The target was a Fic family protein from Burkholderia ubonensis.

Target sequence: MKPDALRELILEVCAVEALSLRELATLLDRAPDFIRTQYIRPLVVAGSIVPEFPDRPSHPAQRYRKI

Starting minibinder: GYKLYINGGIIRLEAEVKSKEEAEEVAKAILAVLIKTWRAEEKVKKYIFIINGKKYTLEFKNGVQSPKDLIKLLDFYQKIKKELLSQ

All structures and binding effects described here were predicted by computation, and none was measured.

## Mutant 1: K36R

K36, on the binder's first helix, rested against target E17. With arginine there, predicted binding improved, and K36R was carried forward. R36 formed a salt bridge with E17 and a hydrogen bond to the backbone of target V16. Its broad guanidinium group probably helped by reaching both partners at once.

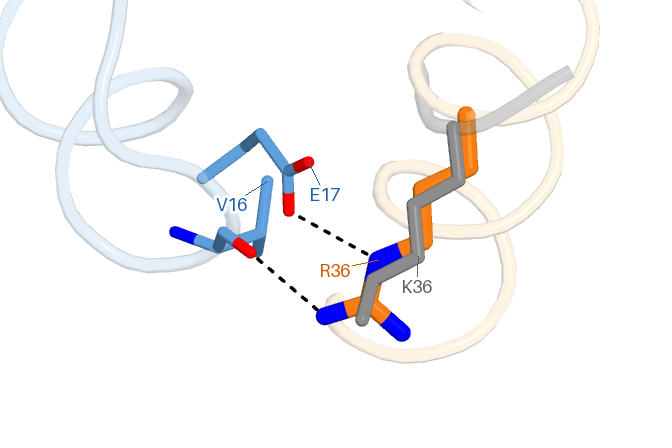
K36R beside target V16 and E17, with the old side chain in gray, the new one in orange and target residues in blue. Here and below, any dashes link polar atoms that lie close in one sampled model; the discussion ignores those that don't recur across predictions.

## Mutant 2: A32L

Binder A32, a helical turn from R36, lay against target V16. Changing it to leucine brought a large predicted loss, and the mutation was dropped. No reliable bound structure emerged. The helix likely sat too close to V16 to leave room for a leucine.

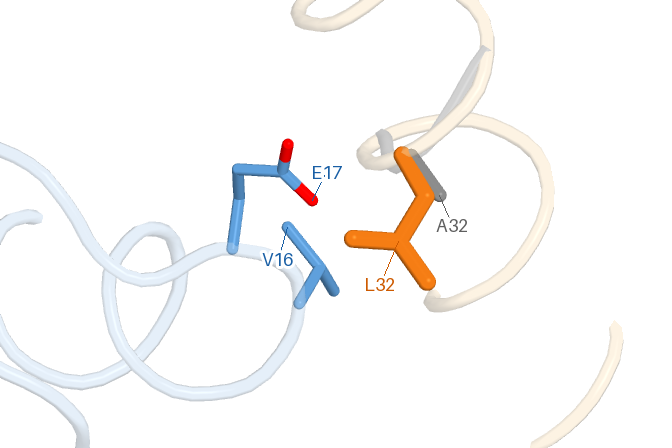
A32L overlaid on the earlier design's pose, with target V16 and E17.

## Mutant 3: L70F+Y77L

On the binder's second helix, L70 touched target T26 and L27, while Y77 leaned on target E12 and hydrogen-bonded to it. The double mutant scored far below the best design so far, and its placement was uncertain. Leucine cannot supply tyrosine's hydrogen bond, and phenylalanine may have been too bulky at 70, so either mutation could have been responsible.

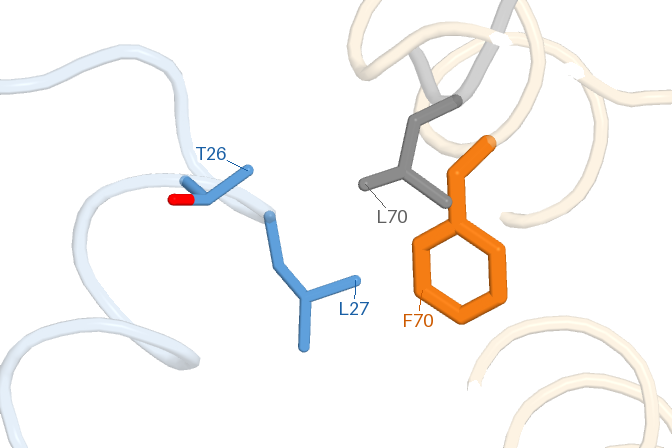
L70F with target T26 and L27.

## Mutant 4: K28E+L70I

Binder K28 contacted target V16, and binder L70 lay over target T26 and L27. Computed binding went down sharply when both were replaced. There was no dependable complex to inspect. Glutamate may have been repelled by the acidic target surface, or isoleucine, which branches close to the backbone, may have fitted poorly in leucine's place.

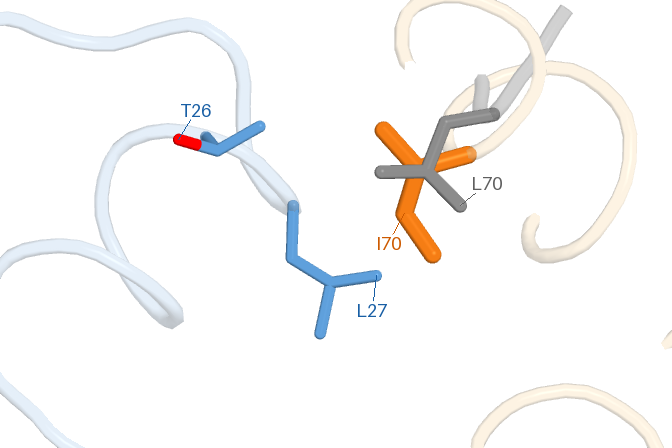
L70I overlaid on the earlier design's pose, with target T26 and L27.

## Mutant 5: I35S

I35, on the binder's first helix, nestled against target V13 and E17. Serine greatly reduced predicted binding and left the binder without a well-defined position on the target. A small polar side chain presumably could not cover the nonpolar surface that isoleucine had buried, so I35 stayed.

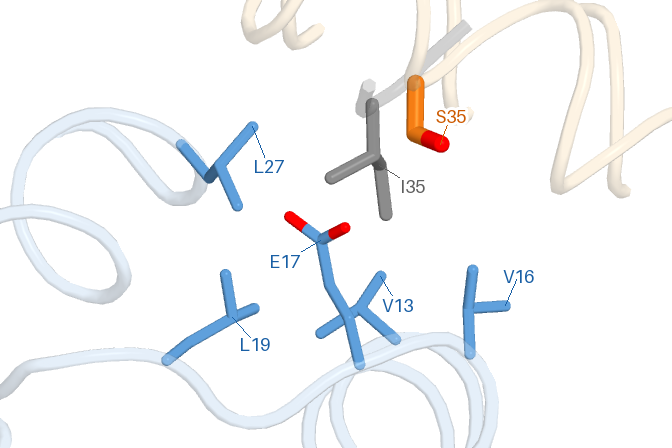
I35S among target V13, V16, E17, L19 and L27.

## Mutant 6: K45R+L74R

K45 sat in a binder loop with no lasting target contact, while L74, on the second helix, touched target L27. This mutant outperformed the best design so far in silico, and both mutations joined K36R.

R74 lay along target L9 and L27 and hydrogen-bonded to the L27 backbone, although binder W38 lost its contact with L27. R45 stayed off the interface. L74R was therefore the likelier contributor, with a long stem for packing and a polar tip for bonding, but it was not tested alone.

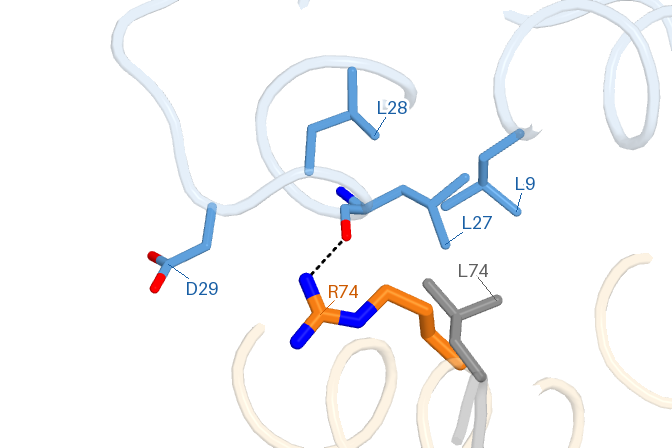
L74R with target L9, L27, L28 and D29.

## Mutant 7: P67K+Y77R

Binder P67 only grazed target T26, whereas binder Y77 held target E12 through packing and a hydrogen bond. The pair of mutations produced a large predicted loss, with no trustworthy binding geometry. Arginine beside a glutamate looks attractive on paper, but it may not have replaced the fit of the aromatic ring. Removing proline could also have altered the local backbone.

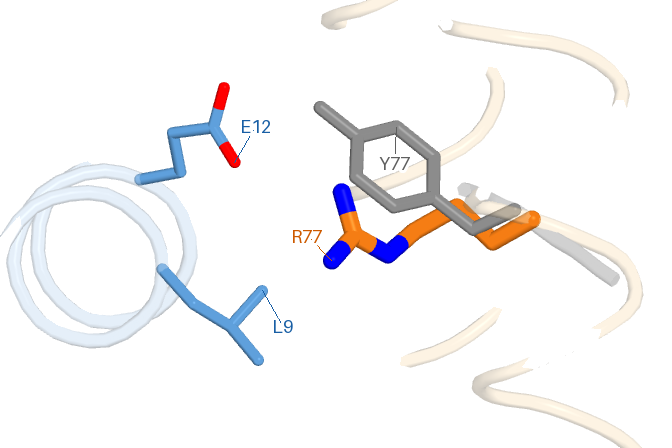
Y77R overlaid on the earlier design's pose, with target L9 and E12.

## Mutant 8: Q78H

Q78, on the binder's second helix, brushed target M1 and L9. The histidine mutant scored far below the best design so far and was discarded. H78 made the same faint contacts, while binder R39 lost its packing against target L19. These small differences did not readily explain so large a drop.

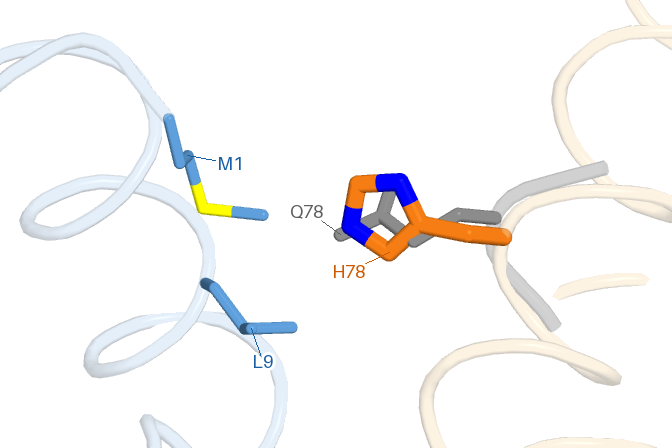
Q78H with target M1 and L9.

## Mutant 9: L70M+I71V

Binder L70 rested on target T26 and L27, and its neighbor I71 on target D29. Predicted binding was essentially unchanged, and the mutations were not kept. M70 and V71 retained the same partners. Elsewhere, binder R36 gained packing against target E17, as did binder W38 and P67 against T26, with no net benefit. Flexible, nonpolar methionine apparently could fill leucine's space.

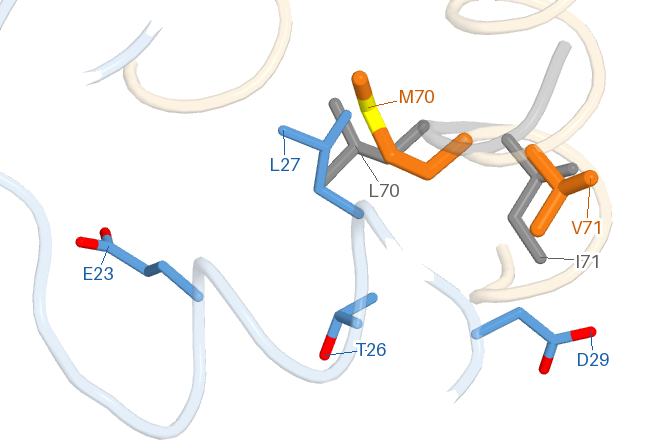
L70M+I71V with target E23, T26, L27 and D29.

## Mutant 10: I35L+R39F

Binder I35 touched target V13 and E17. Binder R39 lay against target E17 and L19 and formed salt bridges with E17 and E23, despite the nearby positive charge of target R63. Computed binding fell steeply with these mutations.

L35 contacted target V13 and V16, F39 rested on target L19 and E23, and binder W38 lost contact with E23. Losing the salt bridges probably cost more than was gained by easing repulsion from R63, although the altered shape at 35 may also have mattered.

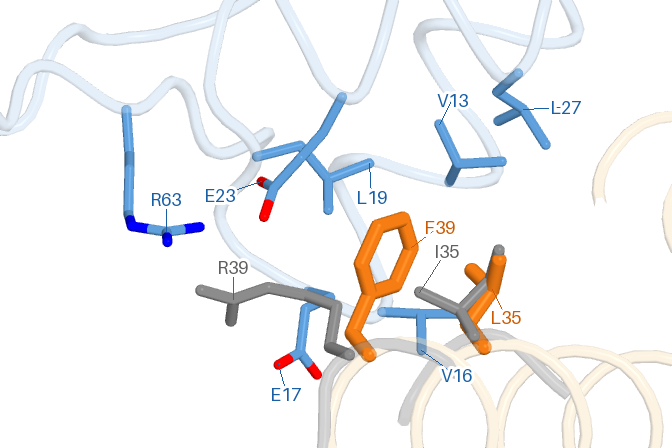
I35L+R39F with target V13, V16, E17, L19, E23, L27 and R63.

## Mutant 11: I71K+K79Y

On the binder's second helix, I71 touched target D29, and K79 had no persistent partner on the target. The result was a large predicted gain, and this mutant became the best design so far.

Neither K71 nor Y79 contacted the target consistently. New packing appeared on the first helix instead: binder K28 with target A15, binder I35 with target L27, and binder W38 with target T26. Lysine may have suited the acidic surroundings of D29, or the binder may have settled differently, but the contacts established neither the cause nor which mutation mattered.

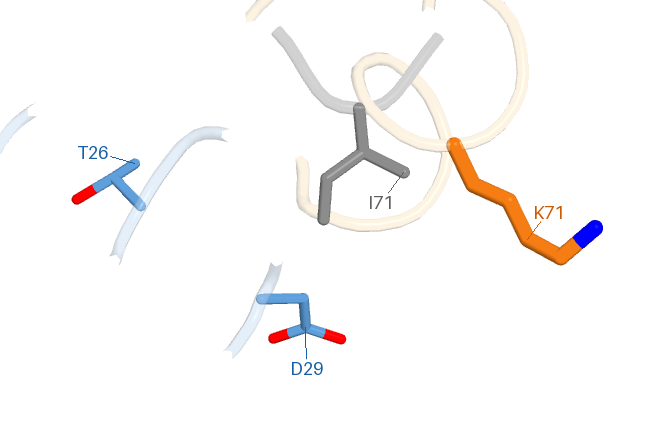
I71K with target T26 and D29.

## Mutant 12: L70Q

Binder L70 still covered target T26 and L27. With glutamine in its place, predicted binding was strongly reduced. Q70 only skimmed T26, binder K28 lost contact with target A15, and binder R36 lost its hydrogen bond to the target V16 backbone. Since the similarly sized methionine had been tolerated alongside I71V, polarity was the likely problem.

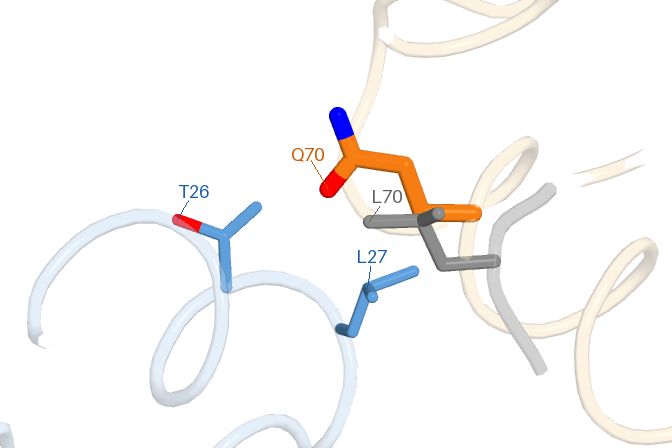
L70Q with target T26 and L27.

## Mutant 13: A32L+Y77R

Binder A32 sat against target V16, and binder Y77 by now touched target L9 as well as E12, keeping its hydrogen bond to E12. The combination underperformed by a wide margin in silico and could not be placed reliably. A32L had already caused a large predicted loss alone, so crowding near V16 may have been enough, and little could be learned about Y77R.

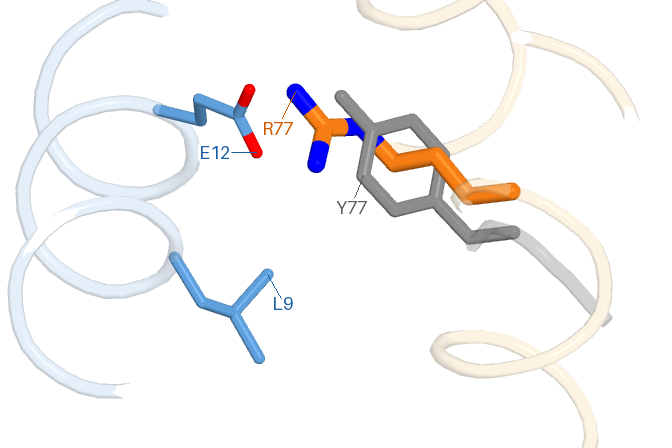
Y77R superimposed on the earlier design's pose, beside target L9 and E12.

## Mutant 14: L31F+Y77R

Binder L31 fitted against target E12, V13 and V16, while binder Y77 contacted target L9 and hydrogen-bonded to E12. Computed binding went far down, and no convincing complex was found. Phenylalanine may have overfilled the space at 31. Every mutant lacking Y77 had suffered a large predicted loss, which suggested that the tyrosine mattered, though each carried a second mutation.

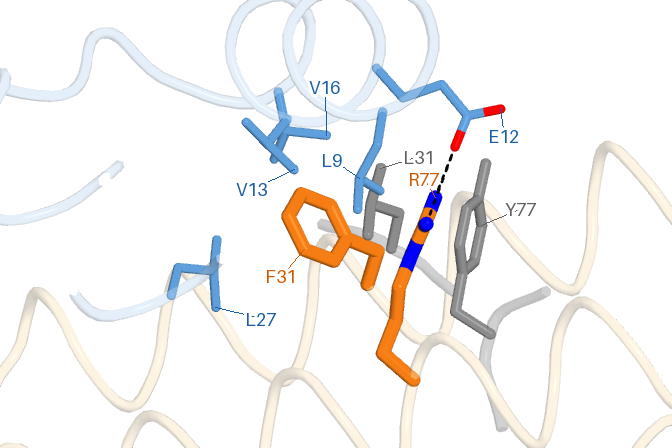
L31F+Y77R with target L9, E12, V13, V16 and L27.

## Mutant 15: K81L

K81, on the binder's second helix, formed a salt bridge with target E12. The leucine mutant scored far below the best design so far, and its bound arrangement was unclear. Leucine cannot pair with a carboxylate, so the likeliest reading was that the salt bridge helped anchor this helix.

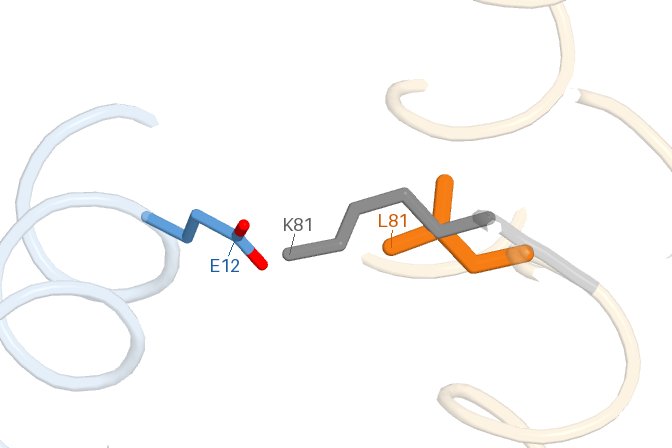
K81L with target E12.

## Mutant 16: K54R

K54, on the binder's fourth strand, made no regular contact with the target. Arginine left predicted binding about the same, and lysine was retained. R54 did not engage the target either, and a charge-preserving swap away from the interface presumably changed little.

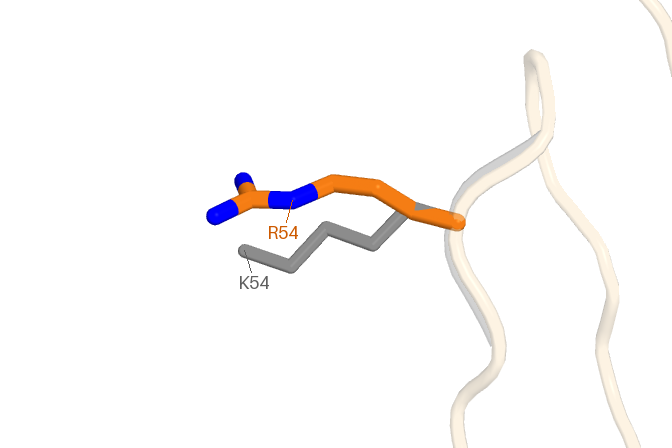
K54R, with no target residue near enough to be drawn.

## Mutant 17: W38F+P67H

Binder W38 spread across target E23, T26 and L27, while binder P67 made only glancing contact with target D29. A large predicted loss followed, and both mutations were rejected. The mutant had no clearly defined binding mode. The smaller phenylalanine ring may have covered too little of the patch, or histidine may have disturbed the second helix.

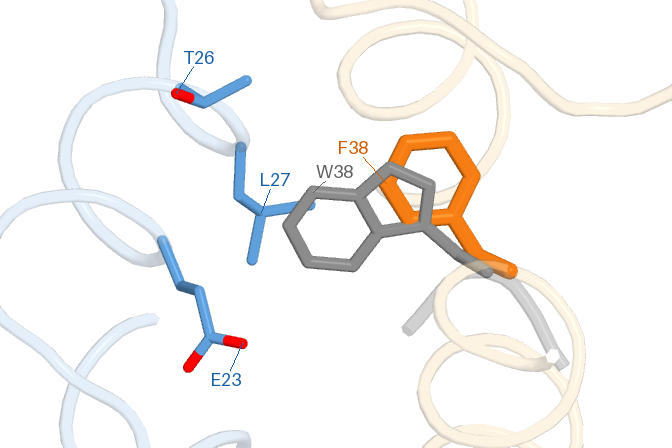
W38F overlaid on the earlier design's pose, with target E23, T26 and L27.

## The final design and what the predictions favored

The best design overall was mutant 11, which carried K36R+K45R+I71K+L74R+K79Y. Its predicted binding was far above that of the starting design, and its interface was modelled with confidence.

Final sequence: GYKLYINGGIIRLEAEVKSKEEAEEVAKAILAVLIRTWRAEEKVRKYIFIINGKKYTLEFKNGVQSPKDLKKLRDFYQYIKKELLSQ

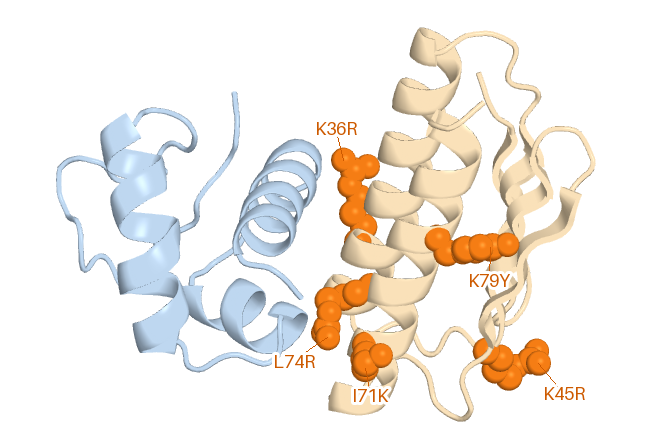
The whole final complex, with the target in pale blue, the binder in pale orange and side chains that differ from the start as orange spheres.

The predictions favored two binder helices presenting a closely fitted nonpolar center. L31, a small A32 and I35 together covered target V13 and V16, with K28 alongside at target A15 and V16. The broad ring of W38 and a nonpolar residue at 70, leucine or possibly methionine, covered target T26 and L27.

Around that center, they favored long, positive binder side chains facing the target's glutamates: R36 at E17, R39 at E17 and E23, and K81 at E12, which also accepted a hydrogen bond from binder Y77. Arginines at 36 and 74 added hydrogen bonds to the target backbone at V16 and L27. Binder K71 and Y79 were favored as a pair, for reasons that remained unclear.

The clearest things to avoid in the binder, each predicted from a single mutation, were bulk at 32, polar replacements at 35 or 70, histidine at 78 and loss of the charge at 81. The predictions also argued for keeping K28, L31, W38, R39 and Y77, though that evidence came only from paired mutations.